Client: The target is a DUF5659 domain-containing protein from Hymenobacter sp. PAMC 26628, possibly just one domain of it. The binder is a nanobody, numbered sequentially along its chain.

Target: MGFTQSATALEAATIFSSFNINNILVQYTDDDSVMFEFLQAGTYFLLEVFGDGDIAYLRRQGREEPVAYDIRREDLYTTIESMYAAIVGSNVQQ

Starting nanobody: QVQLVETGGGLVQAGGSLRLSCAASGSTSKILIFGWFRQAPGKEREFVATIVYRVDETYYADSVKGRFTISRDNGKNMVYLQMHSLKPEDTAIYYCAALKYTSGRKPLEFDYWGQGTQVTVSS

Co-folded model of the target and the binder:
């Protein structure tokens, strides 16, 4: 049996696929959550969609303290877009 | 709802090593970050190290970088702080803390704290 995938997790996966983000890792947990994570240019990103549809976003950038946020489903696209913009900004400097 | 218990503190000579352990129990689902903090007498509590709960993504205060290592036990709610090259200024009560998802809060905060374990480094 596969895992139960929430509509929110499927939406997040769809949004991630619309961006050209390399090295994204998708993981499934025993708690029915789906984690989308990647590390780029010294910045670690995690978006976790819990089984009940709650969404956490975590970022650790350089020497800054890691920060985590509760985000709403309606903010999912802009949140993922901001992850992509941070990646593109780093790569442009090279 | 989350209980955190630290162990492994004690007295050690400068240059020595200690390993602290933190056991988490209770409602541990949706914990995102575990952290170690410390507080010396007469000083404010300060950040030491964090680890993202389900992966080994870590972050350290500059004062401990290269000397301390935070880690977790696979499949368990155990977090460790391995301390090497200890200095008298590392003397403090060390606290384990957890940042758990809470709806309607932005940014999320460390809301769960243990009672602490004393580390004393003599010269």
């Amino acid at each position: 049996m596969g895992f139960t995938q929430s509509a929110t997790a499927l939406e997040a996966a769809t949004i991630f696929s619309s961006f050209n983000i390399n090295n994204i890792l998708v993981q499934y947990t025993d708690d029915d959550s789906v984690m989308f994570e990647f590390l780029q240019a010294g910045t670690y990103f995690l978006l976790e969609v819990f089984g009940d549809g709650d969404i956490a976003y975590l970022r650790r950038q350089g020497r800054e303290e890691p920060v985590a946020y509760d985000i709403r489903r309606e903010d999912l696209y802009t949140t993922i877009e901001s992850m992509y913009a941070a990646i593109v900004g780093s790569n442009v400097q090279q | 709802q989350v209980q955190l218990v630290e162990t492994g503190g004690g007295l050690v000579q400068a240059g020595g090593s200690l390993r602290l352990s933190c056991a988490a129990s209770g409602s541990t689902s949706k914990i995102l970050i575990f952290g170690w903090f410390r507080q010396a007498p007469g000083k404010e509590r300060e950040f030491v190290a964090t680890i993202v709960y389900r992966v080994d993504e870590t972050y350290y205060a500059d004062s401990v970088k290269g000397r301390f290592t935070i880690s977790r036990d696979n499949g368990k709610n155990m977090v460790y702080l391995q301390m090497h090259s200890l200095k008298p200024e590392d003397t403090a009560i060390y606290y384990c803390a957890a940042l758990k998802y809470t709806s309607g809060r932005k940014p999320l905060e460390f809301d769960y704290w243990g009672q602490g374990t004393q580390v004393t480094v003599s010269s």

Where is the site?

Consultant: It spans several target strands and adjoining loops. Hydrophobic Phe50, Ala56, Leu58 and Pro66 lie among charged residues such as Asp54, Arg60 and Asp70. All structures and binding effects here are computed, not measured. Each round is compared with the parent, the best design so far.

Client: The first round combines I33W and S103I. In CDR1, Ile33 rests against target Leu58 and Pro66; in CDR3, Ser103 grazes target Asp70.

Consultant: Predicted affinity falls sharply, and no reliable complex emerges. Tryptophan may be too bulky, or isoleucine unwelcome beside a carboxylate; the pair cannot be separated.

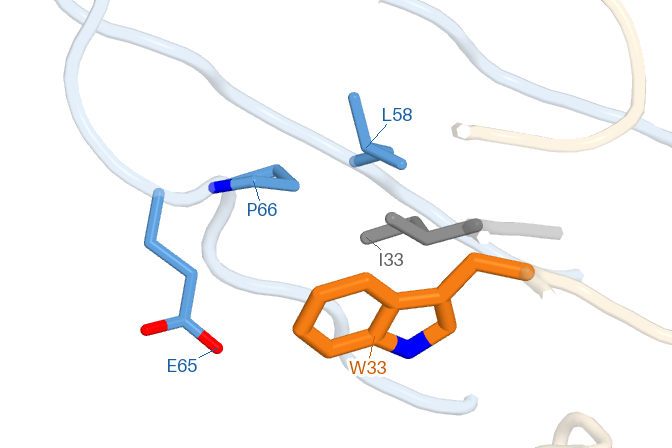
I33W near target Leu58, Glu65 and Pro66, with the old side chain gray, the new one orange and target residues blue. Throughout, dashed lines are the polar contacts of just the one model drawn; the text goes by what most predictions agree on, which may be fewer bonds.

Client: What about V55E in CDR2? Valine only brushes target Gln27, Glu37 and Tyr44.

Consultant: Predicted affinity holds steady, so the parent stays. Glutamate lies against target Glu37, and the added contact may offset the repulsion between like charges.

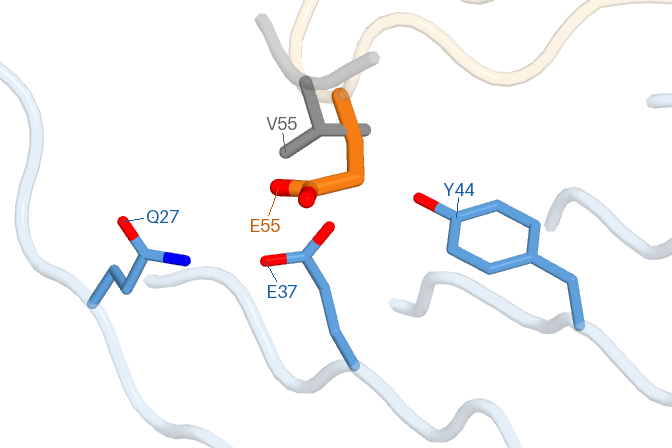
V55E with target Gln27, Glu37 and Tyr44.

Client: And L32D, where the CDR1 leucine leans on target Ala56?

Consultant: There is a steep fall in predicted affinity, with no dependable binding arrangement. Burying a charge against this hydrophobic patch is probably costly.

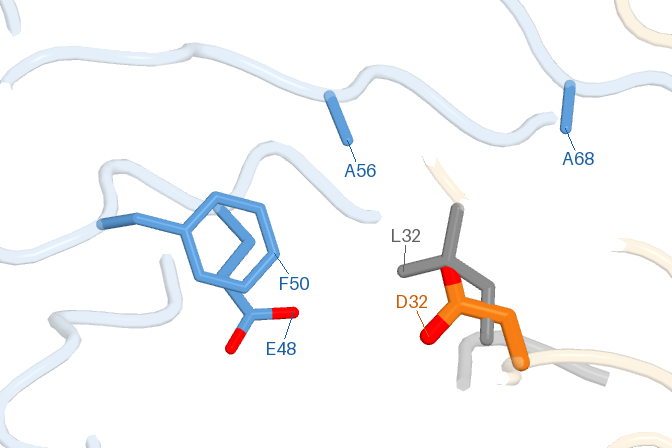
L32D with target Glu48, Phe50, Ala56 and Ala68.

Client: Take L32M with Y101F. Leu32 meets target Ala56, while Tyr101 in CDR3 contacts target Phe50, Asp54, Ile55 and Asp70, hydrogen-bonding to the last.

Consultant: Predicted affinity falls. Methionine also reaches target Leu58; phenylalanine gains target Ala56 but loses Ile55 and the hydrogen bond. Either edit could be responsible.

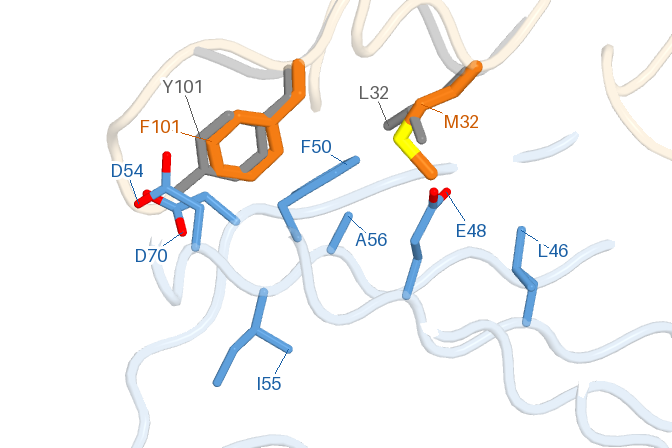
Y101F and L32M amid target Leu46, Phe50, Ala56 and Asp70.

Client: How does S103N fare, given serine's faint contact with target Asp70?

Consultant: It brings a fall in predicted affinity. Binder Asn103 and Thr102 now hydrogen-bond to target Asp70, while Tyr101 stops doing so, and binder Tyr59 loses target Arg60. The rearrangement may cost more than the new bonds repay.

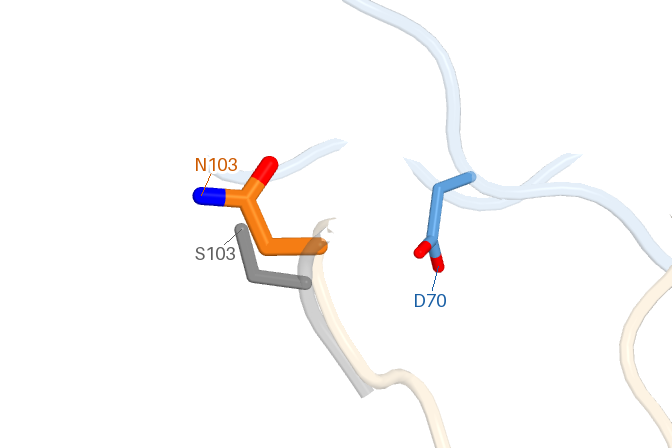
S103N beside target Asp70.

Client: Now L32M with G104A. Leu32 sits on target Ala56, and the backbone of Gly104 in CDR3 hydrogen-bonds to target Asp70.

Consultant: Predicted affinity falls heavily, leaving no credible pose. Methionine still allowed a pose earlier, so suspicion rests on alanine, which may prevent a backbone shape open to glycine. It is not tested alone, though.

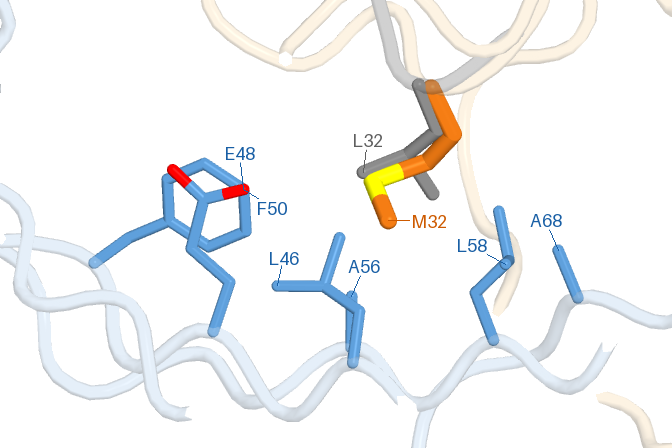
L32M with target Phe50, Ala56, Leu58 and Ala68.

Client: What does Y101T do? The tyrosine stretches from target Phe50 to Asp70.

Consultant: Predicted affinity falls a long way, and the complex becomes uncertain. Threonine keeps a hydroxyl but presumably cannot cover the surface that the ring does.

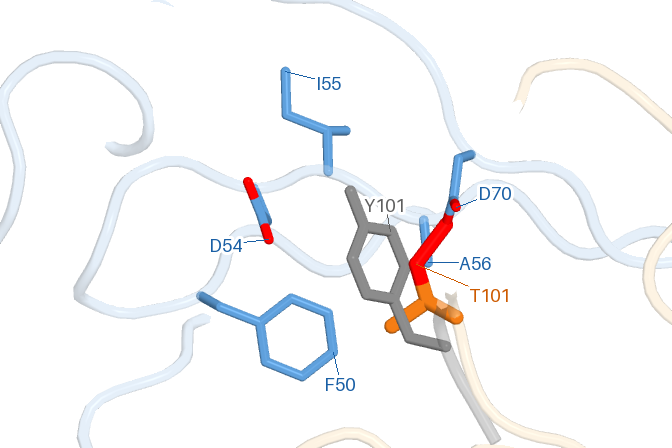
Y101T with target Phe50, Asp54, Ile55, Ala56 and Asp70.

Client: Suppose L32P replaces the leucine lying against target Ala56.

Consultant: The fall in predicted affinity is large, with no trustworthy placement. Proline has less reach and restricts the backbone, which may distort CDR1.

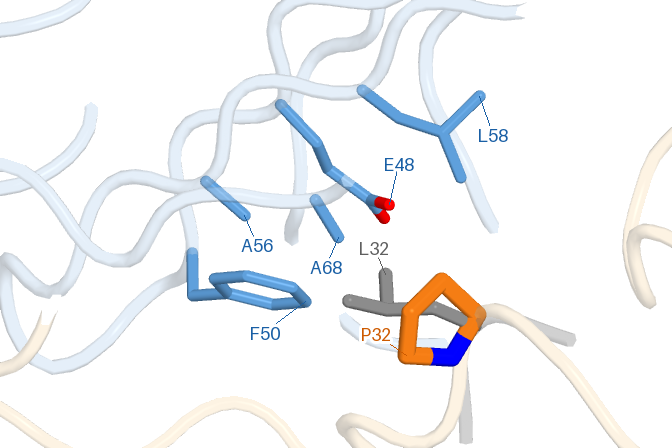
L32P with target Glu48, Phe50, Ala56 and Leu58.

Client: In CDR2, Thr58 just skims target Arg60. What about T58Y?

Consultant: Predicted affinity is essentially unchanged. The ring finds no lasting partner, so it probably points away from the site. The starting design remains the parent.

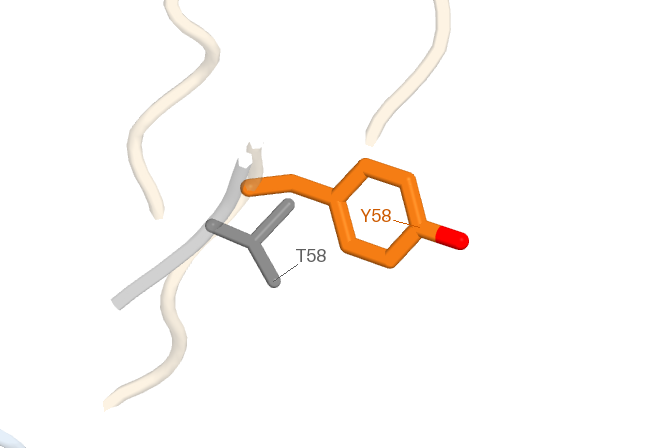
T58Y, with no target residue close enough to draw.

Client: Consider E57L, also in CDR2. Glutamate touches target Tyr44 and forms a salt bridge with target Arg60.

Consultant: Here predicted affinity falls. Leucine touches both residues, and the backbone of binder Thr58 gains a hydrogen bond to Arg60, but these apparently cannot replace the charge pairing.

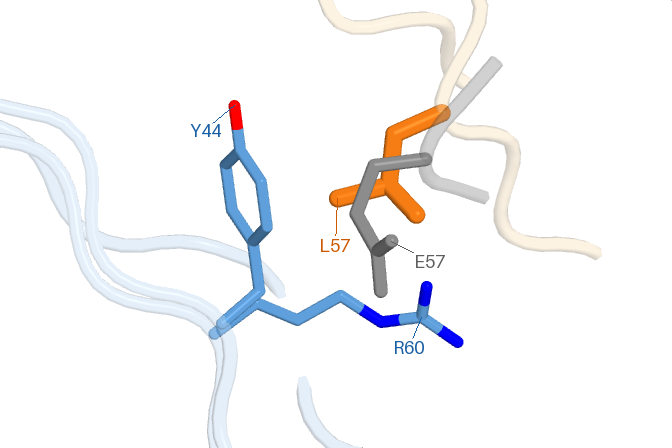
E57L with target Tyr44 and Arg60.

Client: And K106I? This CDR3 lysine lies along target Tyr69.

Consultant: Predicted affinity falls severely, and no convincing complex forms. The old contact hardly explains that; perhaps a branched, nonpolar side chain suits this part of the loop poorly.

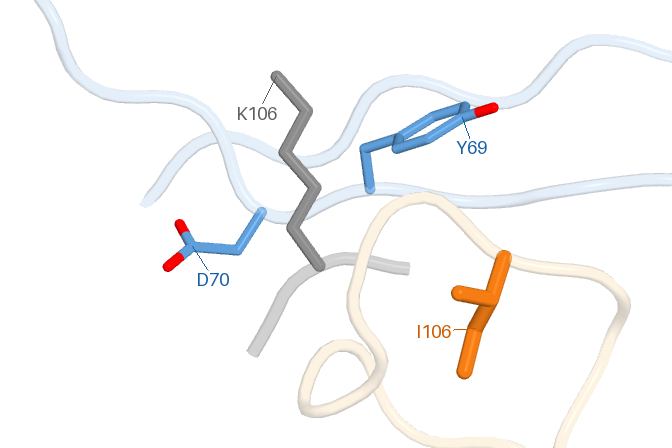
K106I overlaid on the parent's pose, with target Tyr69 and Asp70.

Client: What if Y101F accompanies K106R? Tyr101 has its ring contacts and its bond to target Asp70, and Lys106 meets target Tyr69.

Consultant: Predicted affinity stays about level, and the parent stands. Phenylalanine again loses the hydrogen bond, while arginine contacts target Asp70 and bonds to its backbone. Either the hydroxyl is dispensable, implicating Met32 in the earlier pairing, or arginine compensates.

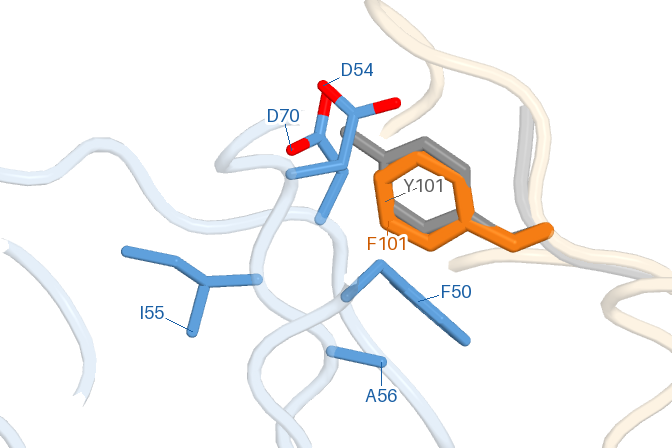
Y101F with target Phe50, Asp54, Ile55, Ala56 and Asp70.

Client: How about E57D, shortening the acid that meets target Tyr44 and Arg60?

Consultant: Predicted affinity rises, and this becomes the parent. Aspartate keeps the Tyr44 contact and the salt bridge, while binder Val52 and Val55 now settle against Tyr44 too. The shorter side chain may let CDR2 sit closer.

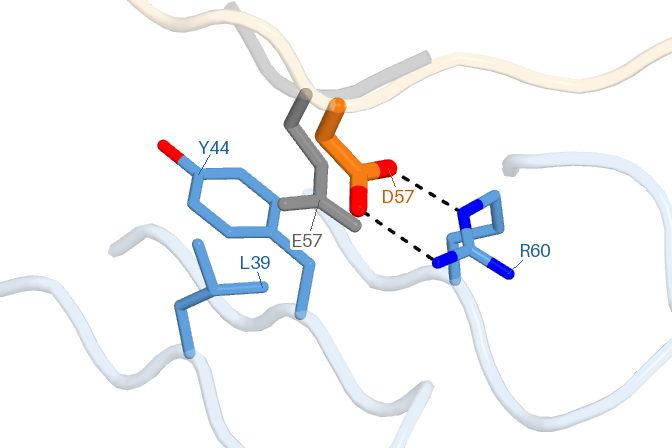
E57D with target Leu39, Tyr44 and Arg60.

Client: In this parent, Lys106 only lightly touches target Tyr69 and Asp70. What happens with K106S?

Consultant: A rise in predicted affinity carries Ser106 forward alongside Asp57. Serine hydrogen-bonds to the backbone of target Asp70. Arginine did too, but a short side chain may sacrifice less flexibility in doing so. Isoleucine's side chain cannot make that bond.

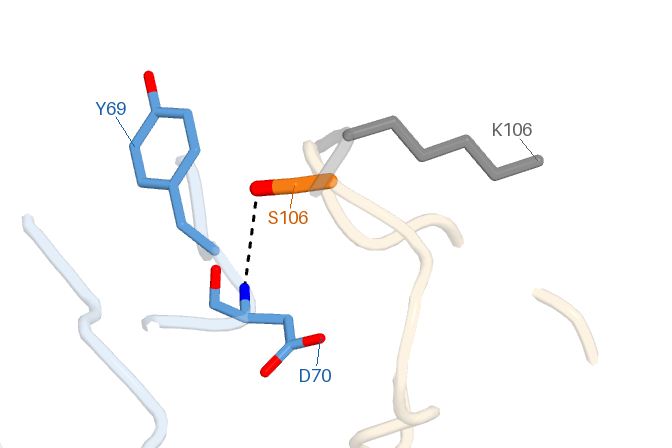
K106S with target Tyr69 and Asp70.

Client: Next come D57N and Y101S. Asp57 meets target Tyr44 and pairs with Arg60; Tyr101 covers target Phe50, Asp54 and Ala56 and bonds to Asp70.

Consultant: Predicted affinity falls steeply. Asparagine reduces the salt bridge to a hydrogen bond. Serine still touches Phe50 and bonds to Asp70 but gives up the rest, and binder Val52 and Val55 leave Tyr44. Losing charge and losing the ring probably both matter, in unknown proportions.

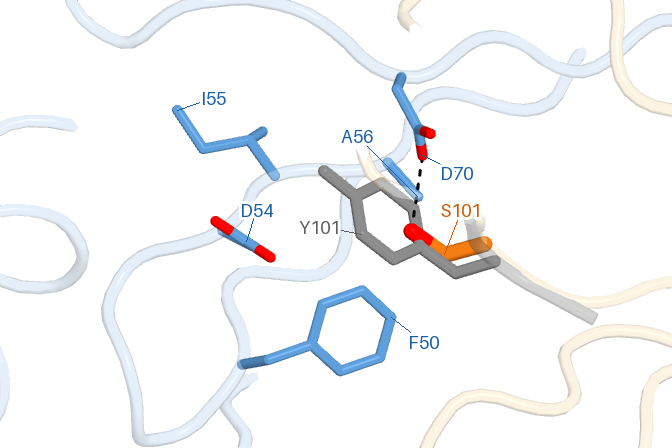
Y101S with target Phe50, Asp54, Ile55, Ala56 and Asp70.

Client: What of I33L plus V55A? Ile33 contacts target Leu58 and Pro66, and Val55 now rests on target Tyr44.

Consultant: Together they make predicted affinity rise, and both join the parent. Leucine keeps the same partners, while alanine scarcely reaches target Glu37 and Tyr44. Binder Phe47, Leu99 and Tyr101 gain target Glu65, Ala68 and Ile55 respectively, though binder Val52 loses target Leu58. The nanobody may seat more snugly, but neither edit can claim the credit alone.

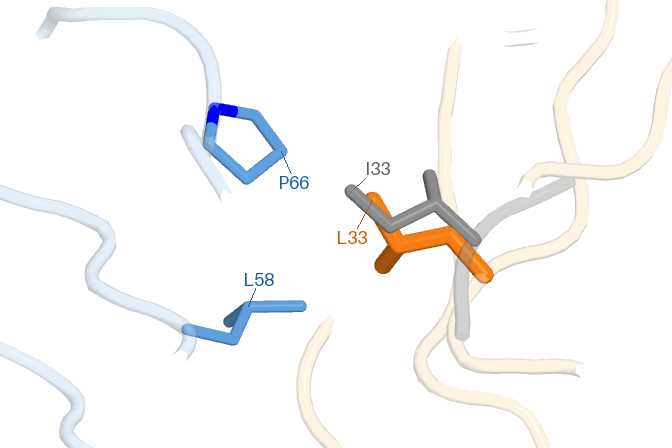
I33L with target Leu58 and Pro66.

Client: And Y53R, where the CDR2 tyrosine has no consistent target contact?

Consultant: Predicted affinity hardly moves, so the edit is not kept. Arginine forms a salt bridge with target Asp31, but a pairing that is probably exposed to water may add little.

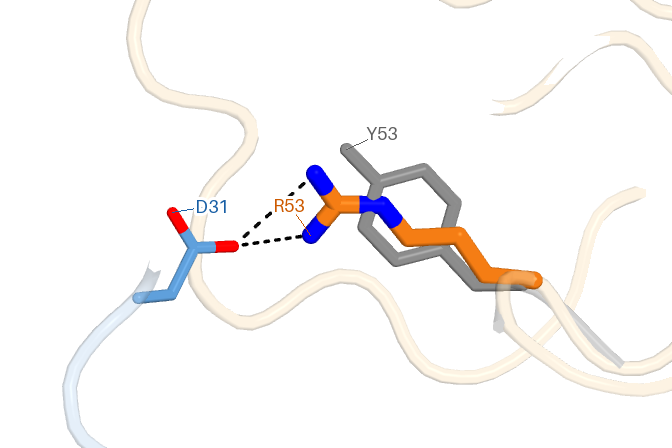
Y53R beside target Asp31.

Client: Which design comes out best overall?

Consultant: The one carrying I33L, V55A, E57D and K106S. Its predicted affinity is far above the start's, and its interface is modelled with confidence.

Its sequence: QVQLVETGGGLVQAGGSLRLSCAASGSTSKILLFGWFRQAPGKEREFVATIVYRADDTYYADSVKGRFTISRDNGKNMVYLQMHSLKPEDTAIYYCAALKYTSGRSPLEFDYWGQGTQVTVSS

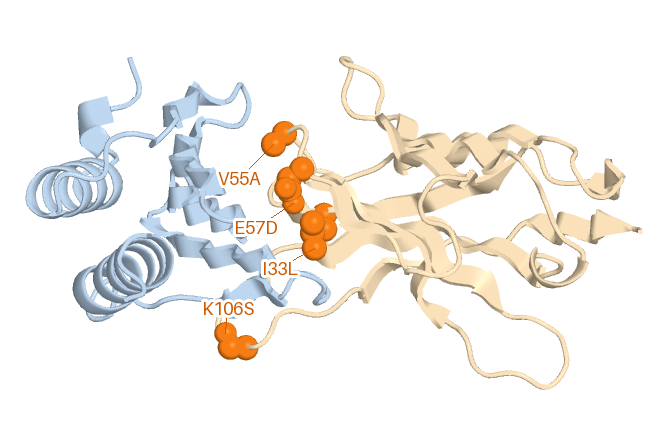
The final complex, with the target pale blue, the binder pale orange and the side chains that differ from the start as orange spheres.

Client: So what does this target want from a binder?

Consultant: The predictions favor a hydrophobic center: binder Leu32 on target Ala56, Leu33 on target Leu58 and Pro66, and an aromatic ring at binder position 101 over target Phe50. Around it, they favor a short acid at binder position 57 facing target Arg60, and small CDR3 residues, Ser103, Gly104 and Ser106, near target Asp70. Alanine suits binder position 55, at least alongside Leu33.

Several unedited contacts also carry the modelled interface. Binder Lys30 pairs with target Asp52 and Asp54, and binder Arg54 with target Asp30 and Asp31. Binder Tyr59 lies along the target's Arg63 to Pro66 loop, and binder Leu108 bonds backbone to backbone with target Ala68.

On the binder, the predictions argue against aspartate or proline at 32, a small residue at 101, losing the charge at 57, asparagine at 103 and isoleucine at 106. Tryptophan at 33, isoleucine at 103, methionine at 32 and alanine at 104 are suspect, though seen only in paired edits. A new hydrogen bond or salt bridge does not by itself guarantee higher predicted affinity.